Biochemist: The target is a TNT domain-containing protein from Actinomadura, possibly just one domain of it: MEPAGARPAPAPGPGTRVEEEWAVTLRSRLDDLGVDPGEYRIRGDADGAWCLRYDGGRWAVYRTDGGERQGAAAFDDPAQAAAYLLGSLLMAPRRAGPIDPLDGEPPLTLLRDRHRTRLAAGTEVDRYGPPSGNMTYAARTPFARRSLPPDWERRPYHVYRLRRPLEALTGTAVPWFDQPGGGTAYLFARPVSALLADGALIEIT

The starting design is a 78-residue minibinder: NLRAAQWLFIYILFGEEEAEKHFKGLFTPEEREEFARVRKGSIDARYRFIREHSGYDEERAREVLRVFFEERDRLRRR

Folding the sequences together gives this model.
């Protein structure tokens, strides 16, 4: 006997089997437009994401932020709901929260003139170090312009190409570690490893 | 804010009749008057509206507007 209690199987609803054409199209369009899959849920719910669910005989679309629903609408037609979700994601604020260095990365005081930017697909960035971090530089920036600890130059080095547009916090490295700085850094909201895993980046090496 | 951006999107995708049906009461009379000026404006006016309320650069705002019209056309063909 299953002591955890069998979880109810997801109830079948409209479009719960093989993803229907509207959902496949929606995911494809969002990927092409560079929308992070973490920013939305199709047939799911998550705080801080735009959600599309079949609820009470209709397709509900909304965003929950701190327990309050924003922009809520409901449709009989899932294609209309999908279009509403798409538009809401494109018109939403550029990001939900700050982009901060992950543990082990240099502090934000490394960078001057910081601002949010949207890097185009095909942009190349690089990094000295494991993909568990979230700070990169414009590809092939000379090491001395990065203002990183000198021993980091011996870390594994990789170049990555964006497969879709990504938001980043950009800034110019200040002088540090007796290095002149001046390189352009790009800090992502998630580690390189996560971006590789969901196909947002590809390793060129 | 989100409300202004949603109005333009809703109007483009659904048209006035469907927008009023699904979103009645979402916007104040003052907001609706402002939005009416945008919806009656040129494609350039809608484009500038997207830029102002999204923070997108010119290329991205143009792409967003194109996507809105493509979705509208797709919905109409169904």

What does the site look like?

Structural biologist: It is mostly helical. One target helix presents A79, Q80, A83, Y84, L86, G87, S88, L90 and M91, a largely nonpolar surface with a few hydrogen-bonding groups. Around it lie the target's helical T25, R29 and L33, strand residues A74 and F75, and loop residues A92 and R94. The binder meets it mainly with helices 1 and 5. All the structures and outcomes here are computed predictions, with nothing measured.

Biochemist: What does L75M do, in the binder's helix 5?

Structural biologist: It is predicted to destabilize the complex. L75 rests against target A79 and Q80, and with methionine the binder has no reliable placement. A branched leucine may fill that spot better than a flexible, unbranched chain. The starting design remains the best so far.

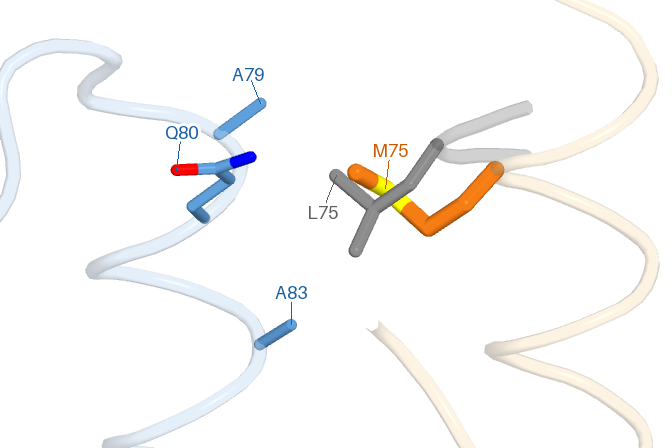
L75M beside target A79, Q80 and A83, with the old side chain gray, the new one orange and target residues blue. In every panel, a dashed line is a polar contact in that particular model; some don't hold up in repeat predictions, and the text doesn't count them.

Biochemist: And R78Y, at the binder's C-terminus?

Structural biologist: This too is predicted to destabilize the complex, so the arginine stays. R78 forms a salt bridge with target D77 and leans on target A79. Tyrosine has no positive charge to offer the aspartate, which may be the cost, though the mutant's pose is too uncertain to inspect.

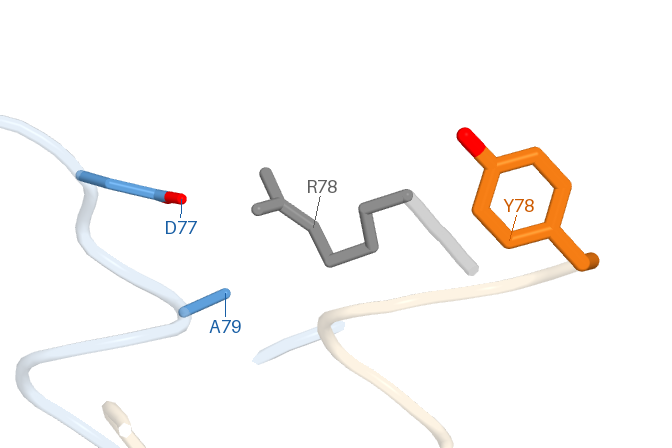
R78Y near target D77 and A79, with the mutant laid onto the earlier design's pose.

Biochemist: How about I10F and F14Y in helix 1, together with Y56F in a loop?

Structural biologist: The combination is predicted to stabilize the complex and becomes the best design so far. Where I10 touches only target Y84, F10 spreads across target F75, Q80, A83 and Y84, as a broad ring can. Y14 keeps the contact with target Q80 but leaves F75. Y56 packs on target L90 and hydrogen-bonds to its backbone, whereas F56, without the hydroxyl, lies against target M91.

The pose also shifts. Binder E18 and H22 gain hydrogen bonds to target Q80, and binder Q6 packs on target Y84, while binder F9, L13 and V64 lose packing on target Y84, A83 and L90, respectively. All three edits carry forward, and none can be credited alone.

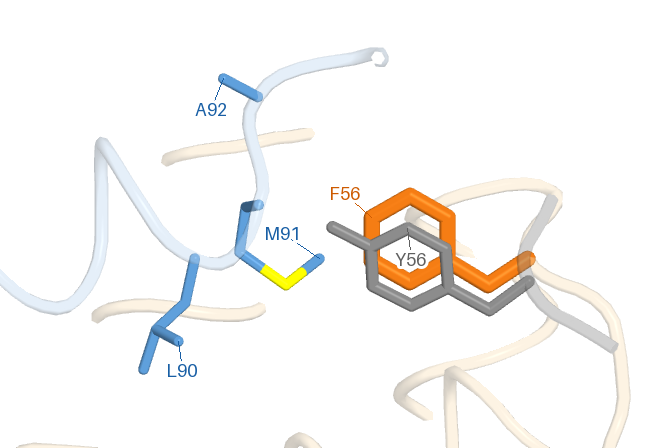
Y56F near target L90, M91 and A92, with the old binder laid onto the new pose.

Biochemist: What happens with R3Q, near the start of helix 1?

Structural biologist: The prediction is that it stabilizes the complex, so it joins the best design so far. R3 has no consistent partner on the target, while Q3 hydrogen-bonds to target Y84. The shorter, neutral amide seems better placed to meet the tyrosine.

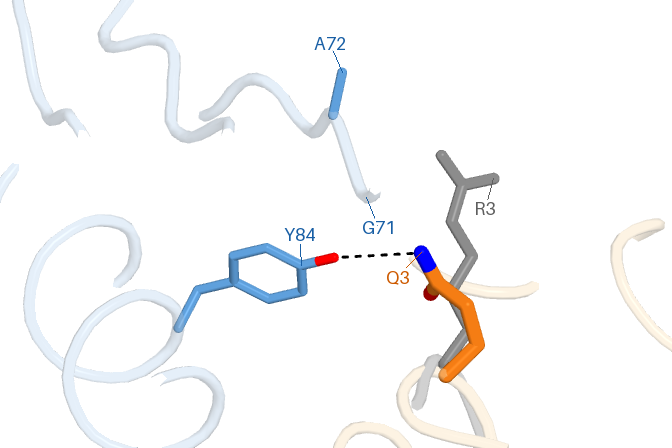
R3Q with target G71, A72 and Y84.

Biochemist: Suppose we combine A5W in helix 1, S54F in helix 4 and E71V in helix 5.

Structural biologist: That mutant is predicted to destabilize the complex severely and is dropped. Beforehand, A5 packs on target M91 and S54 just grazes it, while E71 forms a salt bridge with target R29 and packs on target L86. Afterward there is no dependable pose. The large rings may crowd the methionine, and valine cannot pair with the arginine, but the blame can't be divided.

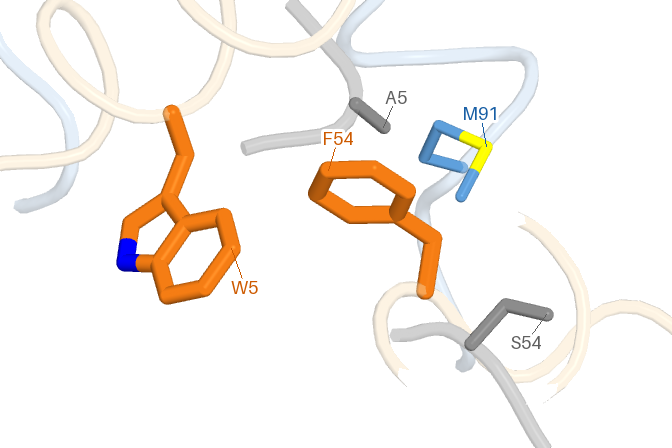
A5W and S54F around target M91, with the mutant laid onto the earlier design's pose.

Biochemist: What about F23G, in helix 2?

Structural biologist: It is predicted to destabilize the complex greatly, so we keep the phenylalanine. In the best design so far, F23 packs against target Y84, and the glycine mutant finds no convincing position. Glycine removes the whole ring and also tends to loosen helices, so both the interface and the binder's fold could suffer.

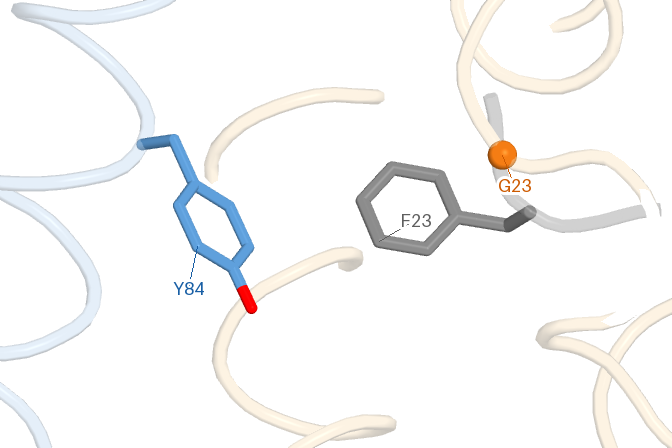
F23G next to target Y84.

Biochemist: And K40Y, in helix 3?

Structural biologist: Predicted stability is essentially unchanged, and the edit isn't kept. Neither the lysine nor the tyrosine makes a lasting contact with the target, so the new ring presumably has nothing to bind.

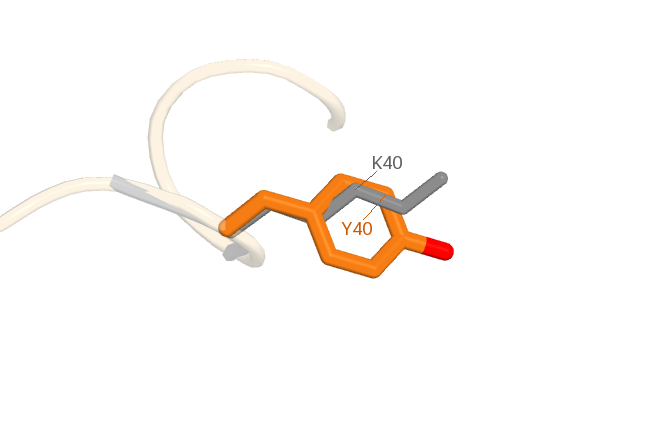
K40Y, with the old binder laid onto the new pose and no target residue close enough to draw.

Biochemist: How do Q6M and F9L in helix 1 fare alongside R60K in helix 5?

Structural biologist: Together they are predicted to destabilize the complex sharply, and none is retained. Q6 hydrogen-bonds to target S88 and the backbone of target Y84, and packs on target Y84 and G87. M6 keeps that packing and reaches target M91, but loses the hydrogen bonds. F9 covers target A83, L86 and G87, whereas L9 only brushes target M91. K60 preserves R60's hydrogen bond to the backbone of target L90.

Elsewhere, binder F68 gains contact with target L86 and G87, and binder R74 stops packing on target R29. The lost amide and ring are plausible causes, though this mutant isolates neither.

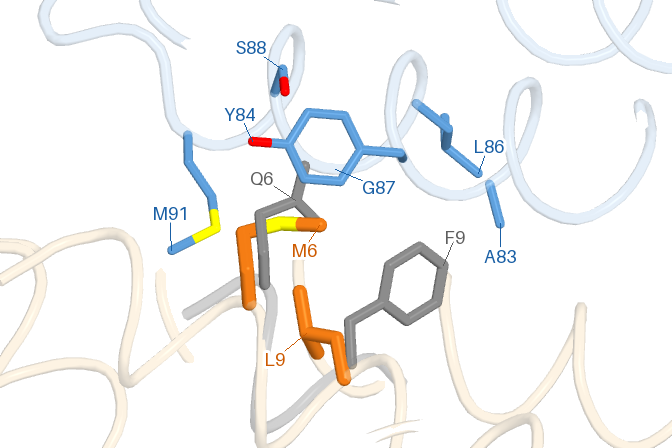
Q6M and F9L with target A83, Y84, L86, G87, S88 and M91.

Biochemist: What is the effect of E70W, in helix 5?

Structural biologist: It is predicted to destabilize the complex substantially, so the glutamate stays. E70 makes a salt bridge with target R29, and the tryptophan mutant cannot be placed with confidence. A bulky, neutral ring is probably a poor substitute for a carboxylate facing that positive charge.

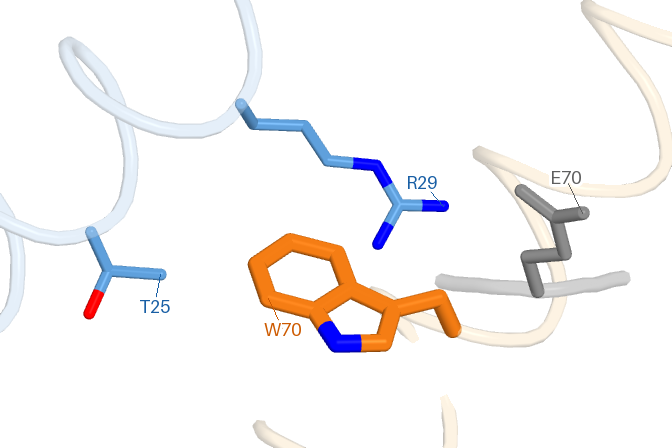
E70W near target T25 and R29.

Biochemist: What does A5V do, in helix 1?

Structural biologist: Valine is predicted to stabilize the complex, and this mutant becomes the best design so far. Like alanine, it packs on target M91, and its extra methyl groups may make a snugger fit. Binder Q6 now reaches that methionine too, and binder R60 gains a hydrogen bond to the backbone of target A92. The earlier tryptophan came with other edits, so it sets no firm size limit here.

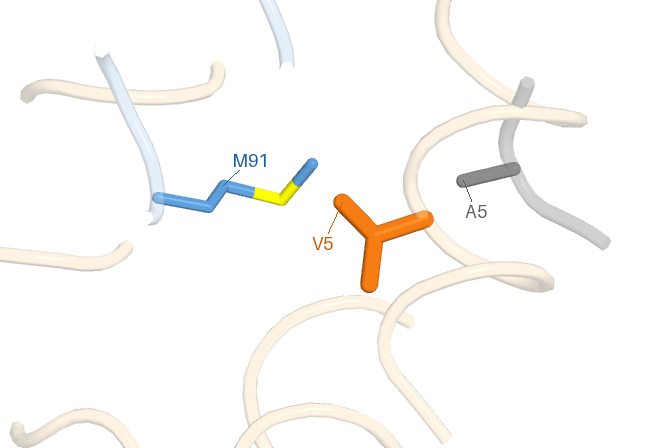
A5V beside target M91.

Biochemist: And its neighbor, with Q6V?

Structural biologist: Here valine is predicted to destabilize the complex, and glutamine is retained. V6 still touches target Y84, but loses the hydrogen bonds to that residue's backbone and to target S88, along with the packing on target G87 and M91. Binder R74 also loses its packing on target R29. This position seems to need both reach and a polar tip, which fits the mutant containing Q6M as well.

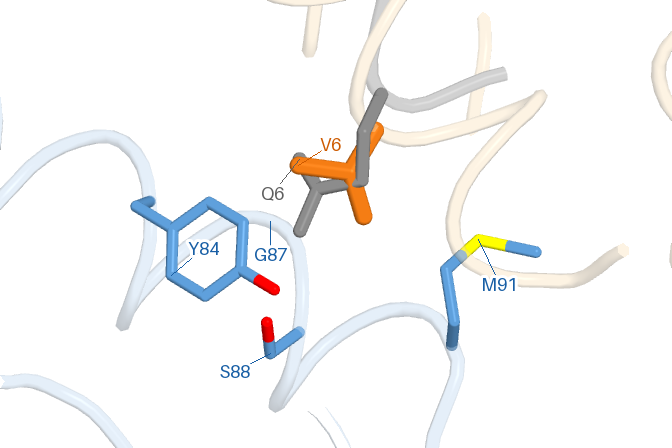
Q6V with target Y84, G87, S88 and M91.

Biochemist: How does F68M do, in helix 5?

Structural biologist: The prediction is a large destabilization of the complex, so F68 stays. Its ring packs on target L90, which the methionine hardly reaches. Both side chains are hydrophobic, so the difference probably lies in the ring's broad, rigid shape.

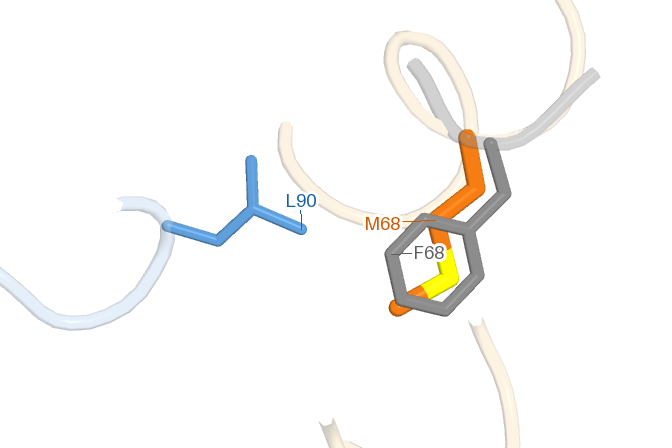
F68M next to target L90.

Biochemist: What about L13Y, in helix 1?

Structural biologist: It is predicted to destabilize the complex heavily and is set aside. L13 only skims target A83, yet with tyrosine no trustworthy pose emerges. So light a contact doesn't explain the loss, although there may simply be no room for a larger side chain with a hydroxyl.

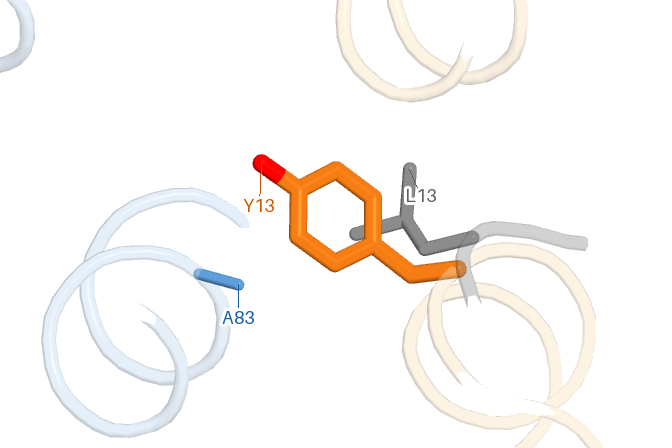
L13Y near target A83.

Biochemist: And V64I, in helix 5?

Structural biologist: It is predicted to leave the complex about as stable as before, so the valine stays. In the best design so far, V64 packs on target L90, while I64 instead makes glancing contact with target M91. Either branched hydrophobic residue appears acceptable.

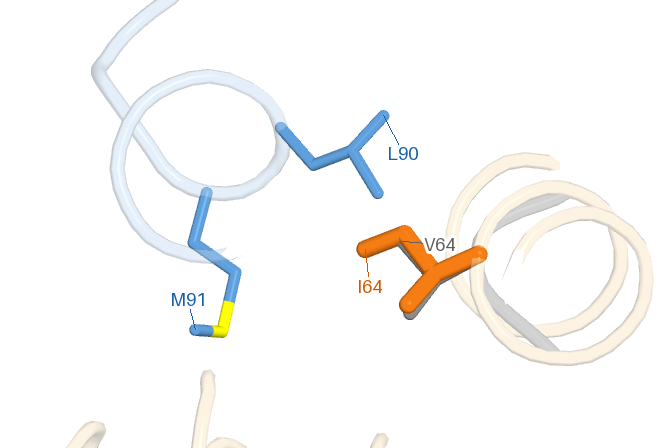
V64I with target L90 and M91.

Biochemist: What happens with Y14T, in helix 1?

Structural biologist: The complex is predicted to be strongly destabilized, and the edit is discarded. Threonine still packs on target Q80, as tyrosine does, but other contacts change. Binder Q3 loses its hydrogen bond to target Y84, and binder Q6 and F9 lose packing on target G87 and L86, respectively. Binder R78 regains its salt bridge to target D77 and its contact with target A79, evidently without compensating. The large ring may help seat all of helix 1.

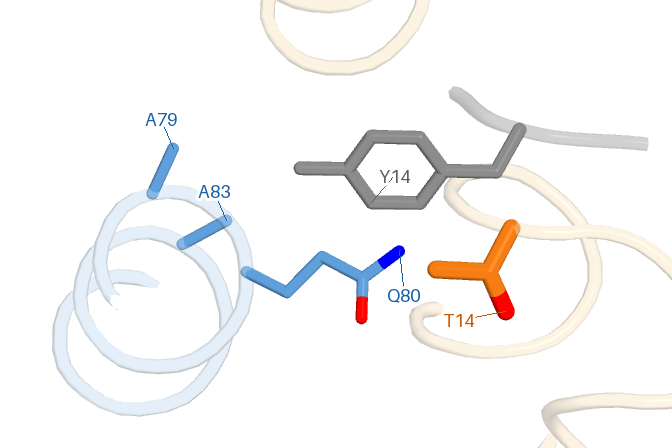
Y14T with target A79, Q80 and A83.

Biochemist: And Y14M at the same position?

Structural biologist: Methionine is also predicted to destabilize the complex strongly, so tyrosine stays. M14 packs on target F75 as well as Q80, but the pose shifts. Binder L13, H22 and L75 gain contacts with target A83, A73 and A79, respectively. Meanwhile binder L2 leaves target M91, and binder Q3 and Q6 lose their hydrogen bonds to target Y84. Both replacements disturb the start of helix 1, which suggests that an aromatic ring at 14 helps hold it in position.

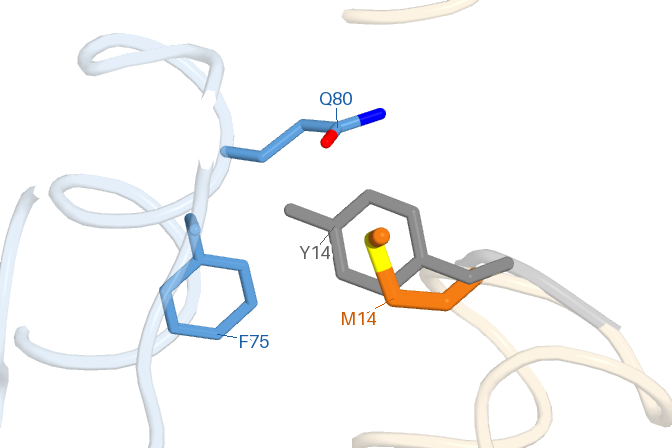
Y14M near target F75 and Q80, with the old binder laid onto the new pose.

Biochemist: Which design comes out best overall?

Structural biologist: The one carrying R3Q, A5V, I10F, F14Y and Y56F. It is predicted to form a far more stable complex than the starting design, with a confidently modeled interface. Its sequence is: NLQAVQWLFFYILYGEEEAEKHFKGLFTPEEREEFARVRKGSIDARYRFIREHSGFDEERAREVLRVFFEERDRLRRR

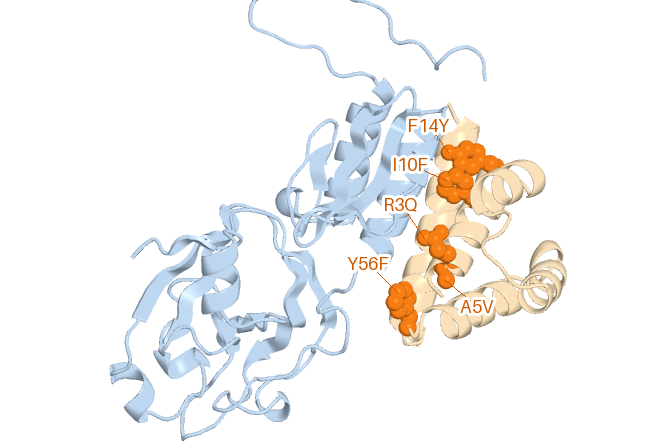
The whole final complex, with the target pale blue, the binder pale orange and side chains that differ from the start as orange spheres.

Biochemist: So what does this target want from a binder?

Structural biologist: The predictions favor nonpolar cover along the target helix from A83 to M91, with well-placed polar partners. On the binder, that means phenylalanine at 23 against target Y84 and at 68 against target L90, valine at 5 against target M91, and tyrosine at 14 against target Q80. Binder F9, F10 and F56 add to that cover, though none is tested alone. Glutamines at binder positions 3 and 6 supply hydrogen bonds around target Y84 and S88, and binder E70 and E71 pair with target R29, with a single edit supporting E70.

The predictions argue against trading those rings for small or flexible side chains, removing the amide at binder position 6 or the charge at 70, and putting tyrosine at 13. They also favor keeping binder L75 and R78, though those are tested only in the starting design.